Student: The target is D-glycero-beta-D-manno-heptose-1,7-bisphosphate 7-phosphatase from Helicobacter pylori: MNTNKALFLDRDGIINIDKGYVSQKEDFEFQKGIFELLKHAKSLGYKLLLITNQSGINRGYYTLKDFEQLTQYLQESLFKELGFNLDGIYFCRHAPEENCACRKPKPSLILQAAKEHQICLEQSFMIGDKESDMLAGLNAKVKNNLLLIQNPLKTPHSWIQCKDFKEMIDLIK

The starting nanobody is: QLQLVESGGGLVQAGGSMRLSCAASRNIADFLVGWHRQAPGKQRELVAKIFDEHETYADSVKGRFTISRDNTKNTVYLQMNSLKVEDTAVYYCAAIDLELDYEYWGQGTQVTVSS

Computed backbone of the complex, before any changes:
């Protein structure tokens, strides 16, 4: 029975500024407008579920412990700022050449999160800043896929392009 | 399809300075570029990385090494100051297209710090 709706979120480029393999709290900087987006989704009853590719772990740029410590910092910071935090954290540590089952654009982390949180994907949103995020959402059958992109692409695509989080807030009802 | 060539290595006395260059065969302004090093008998380790304007350093080199780039020359630099014998290693340049998650490596350049 899938009674919940979710906002599936990428981390780098959505939650935080993507500074390339961000692994230390000293480098972690929240995106402008992200708190307003999270408050909006939470106020409407969405589960907040992080889906992130972390190939820096298996490529040796940082460790699983580094990722876990940064994730704890993220959750504590959200709670301090908002009074709530993310409902689930799902990640893939693999580089593309490892041919794993979990790396976006594969849908398996989204499907795992949906099963564990009893998510109705047809009432849910995926937001990201990369094509692999949009494809992961489509492959999982997430109804609404929103791409954060300042310079919209003119090629045909199956997702909605948003220039900022304000446009996303207007779409998430 | 991307080639990286390191240069600038050699022998230097402890306390000295050296600048390494990583020349790319095409534009890498949107790539993450990392300098790595491998001392004899040790695992390769990240020394410094740069993505856009954001620089990150290993603790062992903070305050002594500076990574920078010149996008008009498709080149990334590692300025190494206050060199120590333990900085002796082969230094490698790596460039990563983070959108495609695709990694390219150079051949390496030897840095030897004498006491």
């Amino acid at each position: 029975m899938n009674t919940n709706k979710a906002l599936f979120l990428d981390r780098d480029g959505i939650i935080n500024i993507d500074k390339g393999y961000v692994s230390q709290k000293e480098d972690f900087e929240f995106q402008k407008g992200i708190f307003e987006l999270l408050k909006h989704a939470k106020s409407l009853g969405y589960k907040l579920l992080l889906i992130t590719n972390q190939s820096g772990i298996n490529r040796g740029y940082y460790t699983l412990k580094d990722f876990e410590q940064l994730t704890q910092y993220l959750q504590e910071s959200l709670f301090k700022e908002l009074g709530f935090n993310l409902d689930g954290i799902y990640f893939c540590r693999h580089a593309p050449e490892e041919n794993c089952a979990c790396r976006k654009p594969k849908p398996s982390l989204i499907l795992q999160a949906a099963k564990e949180h009893q998510i109705c994907l047809e009432q849910s949103f995926m937001i990201g800043d990369k094509e692999s995020d949009m494809l992961a959402g489509l492959n999982a059958k997430v109804k609404n896929n929103l791409l954060l992109i300042q310079n919209p692409l003119k090629t045909p695509h199956s997702w909605i392009q948003c220039k900022d989080f304000k446009e996303m807030i207007d779409l998430i009802k | 399809q991307l080639q990286l060539v390191e240069s600038g290595g050699g022998l230097v006395q402890a306390g000295g300075s050296m600048r390494l260059s990583c020349a790319a065969s095409r534009n890498i302004a949107d790539f993450l570029v990392g300098w790595h090093r491998q001392a004899p008998g040790k695992q390769r380790e990240l020394v410094a990385k740069i993505f856009d304007e954001h620089e990150t350093y290993a603790d062992s080199v903070k305050g002594r090494f500076t990574i920078s780039r010149d996008n008009t020359k498709n080149t990334v630099y590692l300025q190494m100051n206050s060199l120590k014998v333990e900085d002796t290693a082969v230094y490698y340049c790596a460039a990563i297209d983070l959108e495609l998650d695709y990694e390219y490596w150079g051949q390496g350049t030897q840095v030897t710090v004498s006491s």

Every structure and binding outcome here is predicted rather than measured.

Binder I96 rests against target Y21 and Y61. Binder D101 forms salt bridges with target R59 and R103, hydrogen-bonds to S55 and touches P96. Does I96Y/D101Q send binding up, down or leave it flat?

Tutor: Flat, by prediction, but the nanobody sits differently. Y96 meets target K115, while Q101 only grazes target N2, L111 and L121. The tie therefore doesn't show that the original site tolerates these mutations. The starting design remains the current lead.

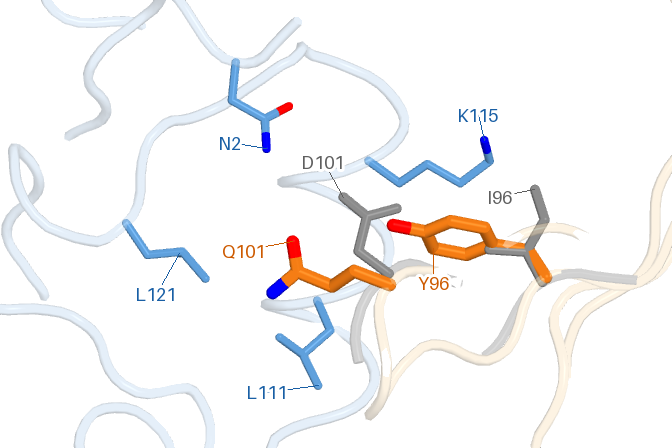
I96Y/D101Q near target N2, L111, K115 and L121, with the old binder overlaid on the new pose, old side chains gray, new ones orange and target residues blue. Dashes in these pictures mark polar contacts in a single prediction; some don't hold up in repeat predictions, and the text doesn't count them.

Student: Binder E99 brushes target K130 and E131, and binder E103 pairs with target R59, close to target E97. If I introduce E99F/E103D, does binding go down?

Tutor: Yes, it is predicted to drop, and no reliable pose emerges. The shorter aspartate may reach target R59 less well, but either mutation could be responsible.

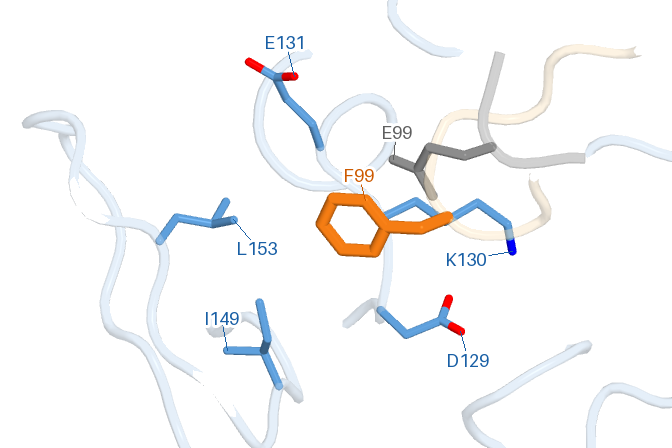
E99F with target D129, K130 and E131.

Student: Binder A94 lightly touches target Y61, and binder D101 bridges the two target arginines. Is A94F/D101M favorable?

Tutor: No, it is predicted to be unfavorable, with no clear placement. Methionine cannot form those salt bridges, and phenylalanine may crowd target Y61.

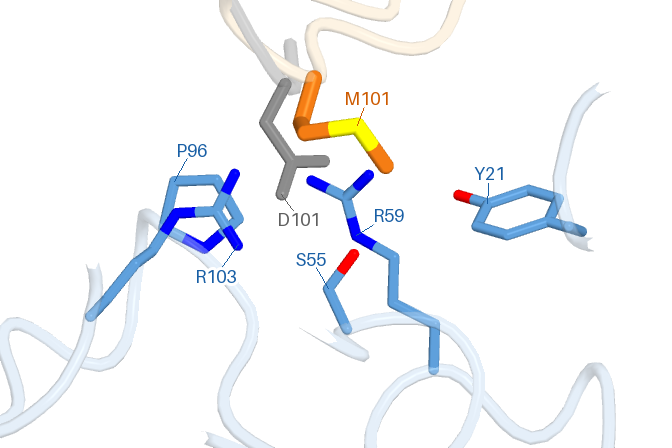
D101M with target S55, R59, P96 and R103.

Student: In CDR2, F51 lies along target D18, K19 and G20, and binder H54 rests on K19. I'm worried F51Y/H54Y might wreck binding. Should I be?

Tutor: No, it should enhance predicted binding, and this variant becomes the current lead. Both tyrosines keep their predecessors' partners. They may cover this polar loop more snugly, though the contacts don't explain the gain or separate the two mutations.

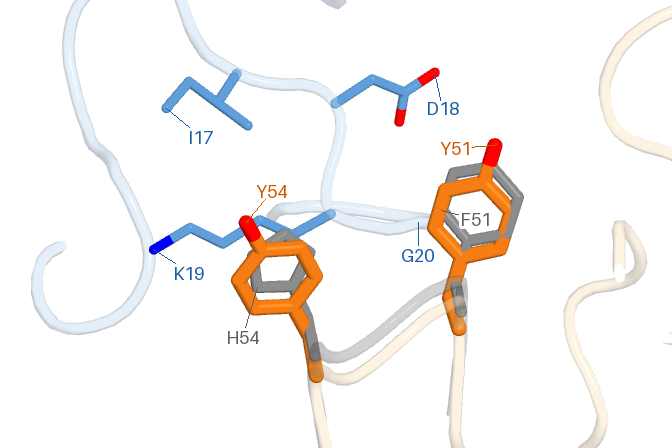
F51Y/H54Y with target I17, D18, K19 and G20.

Student: Binder A94 just reaches target Y61. Up, down or flat for A94K?

Tutor: Down, sharply, in the prediction, and no dependable pose remains. This mutation stands alone, so the position probably lacks room for a long side chain or cannot accommodate a buried charge.

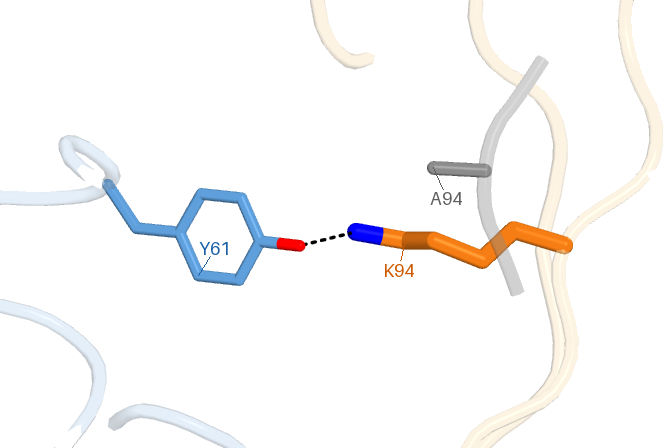
A94K with target Y61.

Student: Binder K49 hydrogen-bonds to the backbone of target G20, and binder E103 has its salt bridge to target R59. With K49H/E103Q, does binding go down?

Tutor: Yes, predicted binding drops steeply, and the placement is uncertain. Histidine may be too short to reach that backbone, while glutamine gives up the charge pairing.

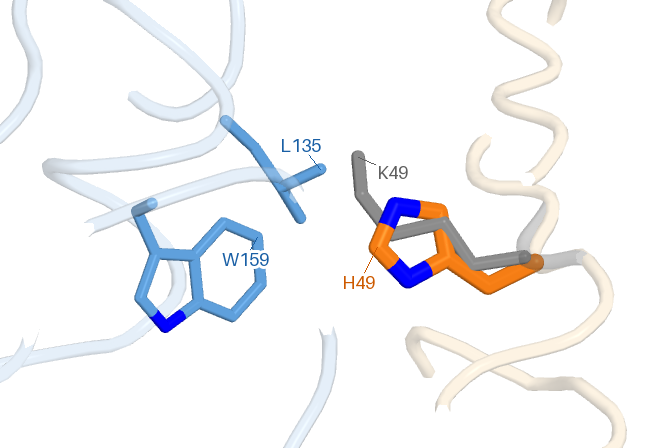
K49H with target L135 and W159, the old binder overlaid on the new pose.

Student: Binder D101 engages target S55, R59, P96 and R103. Is D101E a favorable change?

Tutor: Neutral, according to the prediction. Glutamate keeps the same hydrogen bonds and salt bridges, which suggests that this basic patch accepts a carboxylate at either length. The current lead keeps D101.

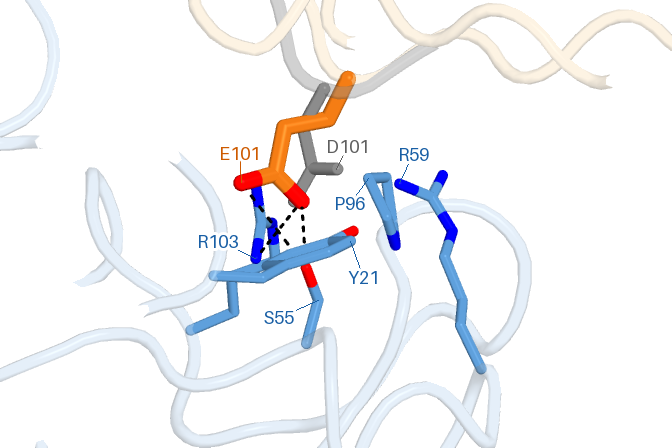
D101E with target S55, R59, P96 and R103.

Student: Binder L32 sits against target G20, Y21 and Y61, and binder L98 against Y21. Should I worry about L32V/L98Y?

Tutor: Yes, binding is predicted to worsen greatly, with no convincing pose. Valine may leave a gap, and tyrosine may be too bulky beside target Y21, but their effects can't be separated.

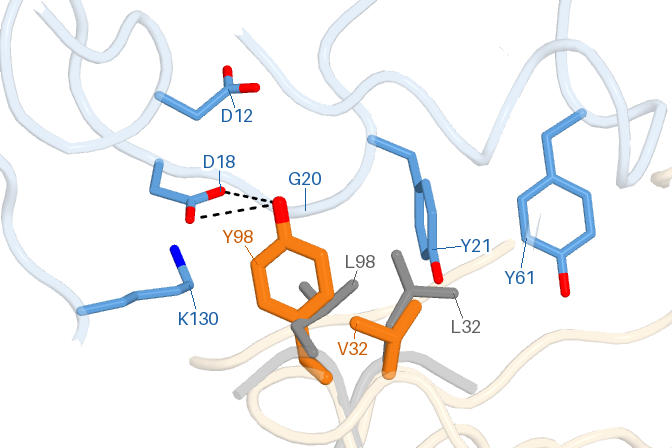
L32V/L98Y with target G20, Y21 and Y61.

Student: Binder Y51 covers target D18 through G20, and binder D101 holds the target arginines. Up, down or flat for Y51L/D101N?

Tutor: Far down, as modelled, and the nanobody finds no settled position. Asparagine keeps aspartate's shape without its charge, and leucine lacks the flat ring that lies along the loop. Either loss could matter.

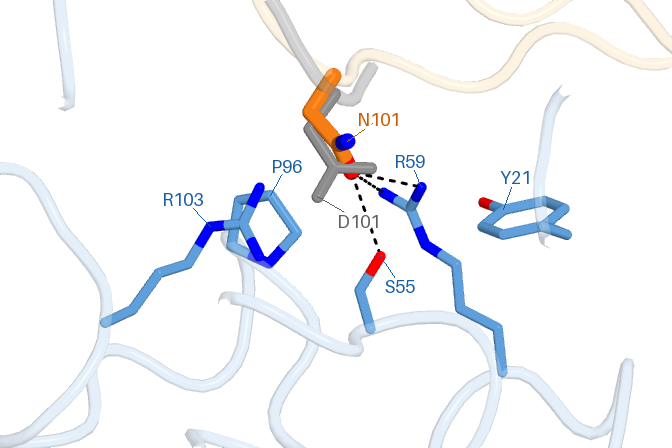
D101N with target S55, R59, P96 and R103.

Student: Binder E99 skims target K130 and E131, while binder E103 pairs with target R59 near target E97. If I introduce E99R/E103M, does binding go down?

Tutor: No, predicted binding goes up, making this the current lead. M103 lies against target R59 and Y61, and R99 has no lasting contact. Added packing and less repulsion from target E97 may outweigh the lost salt bridge, although R99 could contribute too.

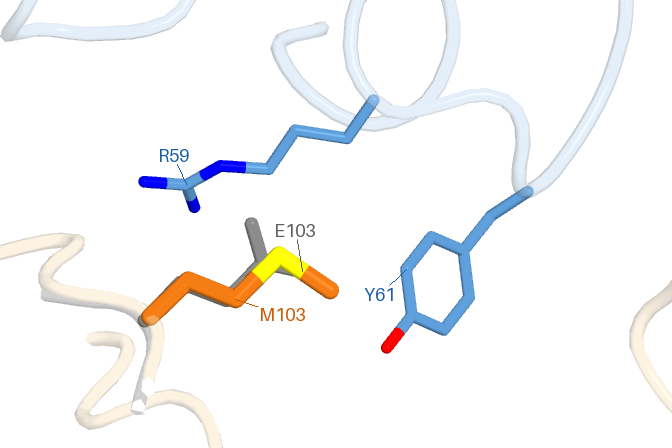
E103M with target R59 and Y61.

Student: Binder E55 has no stable partner on the target, and binder T56 only grazes target D27. Is E55I/T56N favorable?

Tutor: Yes, the prediction is favorable, and both mutations join the current lead. N56 hydrogen-bonds to target D27, plausibly because its amide reaches farther than threonine's hydroxyl. I55 still makes no regular contact, but an indirect effect is possible.

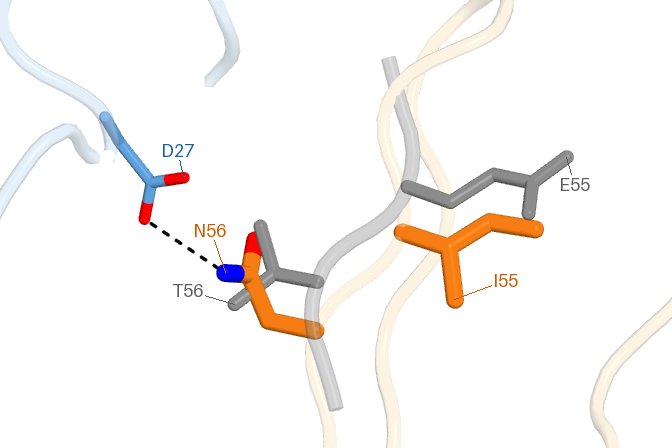
E55I/T56N with target D27.

Student: Binder F31 and D52 make no consistent target contact, and binder Y102 brushes target R59. Might F31Y/D52Y/Y102E wreck binding?

Tutor: No, it is expected to enhance it, and this becomes the current lead. Y31 and Y52 gain no steady partners, and E102 still only brushes R59. Extra negative charge near that arginine might help, but the contacts leave the gain unexplained.

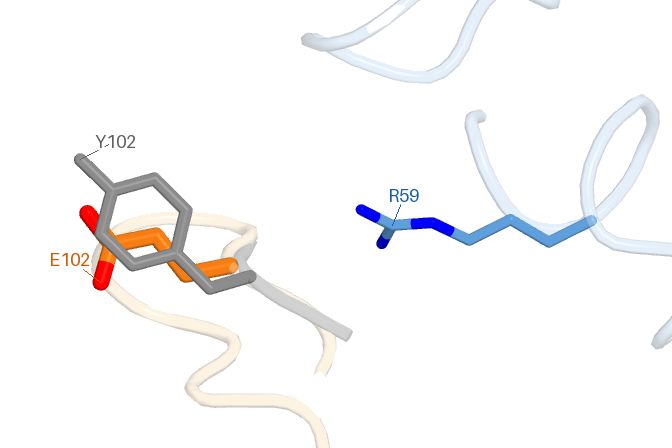
Y102E with target R59.

Student: Binder Y51 now rests on target K19 and G20, and binder M103 on target R59 and Y61. Up, down or flat for Y51T/M103Q?

Tutor: Down by a wide margin, in the prediction. T51 keeps only K19, while Q103 keeps R59 and hydrogen-bonds to Y61. Elsewhere, binder L98 shifts from target Y21 to G20, and binder K49 and D101 lose their packing against target Y61 and R103, respectively. One new hydrogen bond apparently cannot pay for a loosened interface.

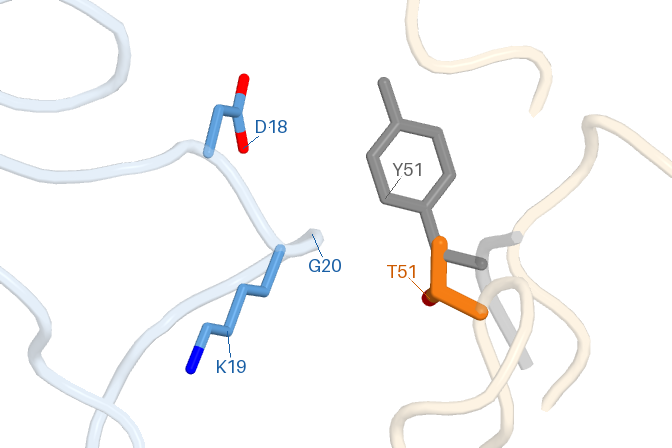
Y51T with target D18, K19 and G20.

Student: Binder Y51 covers target K19 and G20, binder I96 touches target Y21 and Y61, and binder L98 shares Y21. Does Y51Q/I96M/L98D lower binding?

Tutor: Yes, computed binding drops heavily, with no trustworthy pose. Losing the ring at 51 and putting a charge against target Y21 are both plausible costs, and methionine may also fit less well.

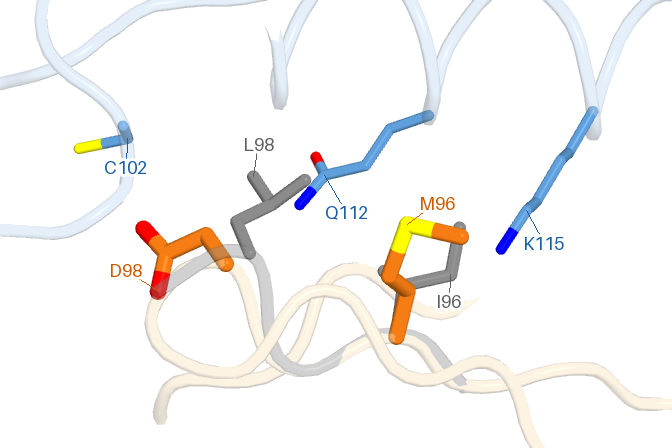
I96M/L98D with target C102, Q112 and K115, the old binder overlaid on the new pose.

Student: Binder K49 bonds to the backbone of target G20 and leans on target Y61, while binder D101 pairs with the target arginines. Is K49L/D101E favorable?

Tutor: No, it is predicted to be strongly unfavorable, and the pose is unresolved. D101E alone is neutral in an earlier lead, so suspicion falls on K49L, whose side chain cannot donate a hydrogen bond.

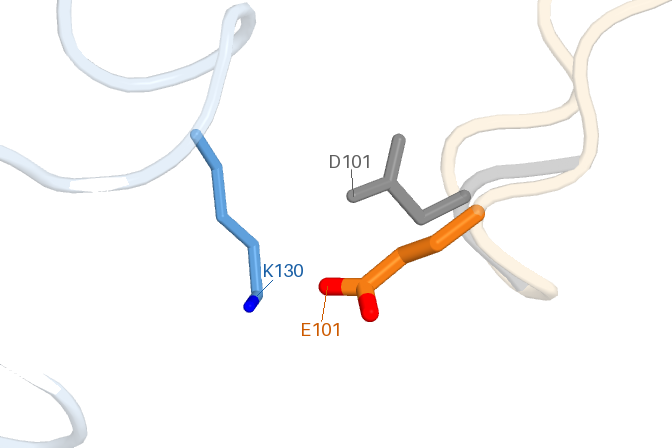
D101E with target K130, the old binder overlaid on the new pose.

Student: Binder L100 has no persistent contact with the target. Should I worry about L100V?

Tutor: No, predicted binding improves slightly, and V100 enters the current lead. It just grazes target P96, too little to explain much. The branched valine might help shape the loop beside binder D101.

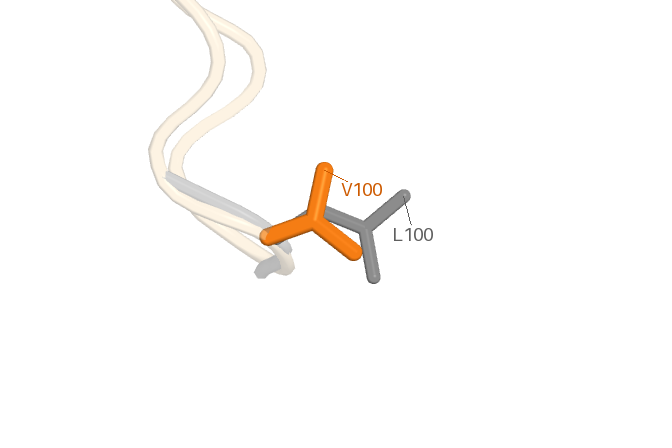
L100V, with no target residue close enough to be drawn.

Student: Binder K49 still contacts target G20 and Y61, and binder E102 skims target R59. Up, down or flat for K49I/E102Y?

Tutor: Down, with a large predicted loss and no reliable placement. Isoleucine cannot make lysine's hydrogen bond to target G20, a likely cause, though restoring tyrosine at 102 may also cost something.

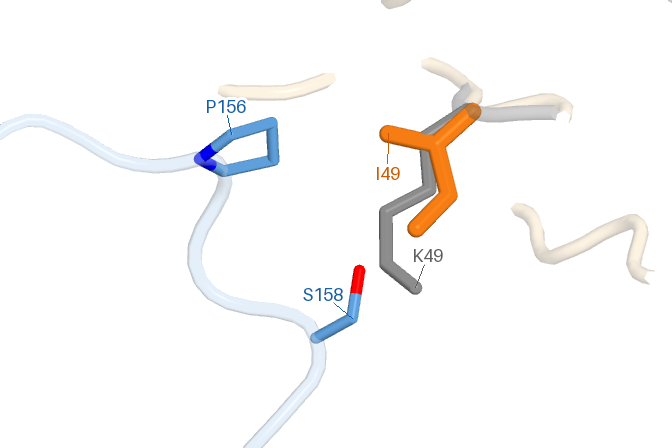
K49I with target P156 and S158, the old binder overlaid on the new pose.

Student: Which design comes out best overall?

Tutor: The current lead, carrying F31Y/F51Y/D52Y/H54Y/E55I/T56N/E99R/L100V/Y102E/E103M. It is predicted to bind far better than the starting nanobody, with a confidently modelled interface. Its sequence is: QLQLVESGGGLVQAGGSMRLSCAASRNIADYLVGWHRQAPGKQRELVAKIYYEYINYADSVKGRFTISRDNTKNTVYLQMNSLKVEDTAVYYCAAIDLRVDEMYWGQGTQVTVSS

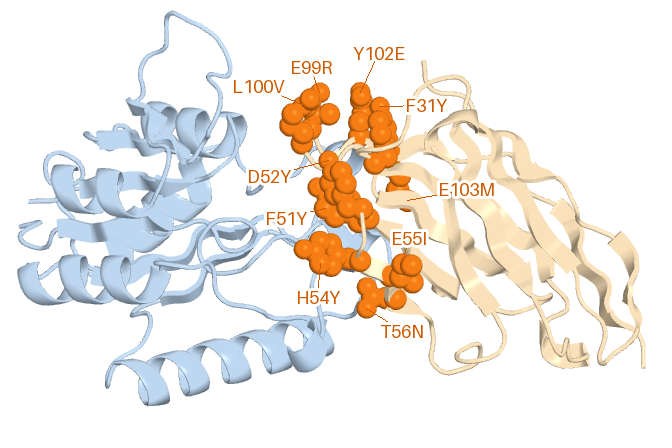
The whole final complex, with the target pale blue, the binder pale orange and side chains that differ from the start as orange spheres.

Student: What does this target want from a binder?

Tutor: The predictions favor a carboxylate at binder 101, either aspartate or glutamate, facing target S55, R59 and R103. Around target Y21 and Y61, they favor keeping the binder's aliphatic L32, I96 and L98, with methionine at 103 and a small alanine at 94. Framework H36 and L46 also contact Y61, though no variant tests them.

Along target K19 and G20, they favor tyrosines at binder 51 and 54, and lysine at 49 to bond with the backbone. Asparagine at binder 56 adds a hydrogen bond to target D27.

They argue against a long or bulky residue at binder 94, replacing K49, removing the ring at 51, disturbing the leucines beside target Y21, or neutralizing 101. The evidence against lysine at 94 is direct, while the other warnings are inferred from mutations made together.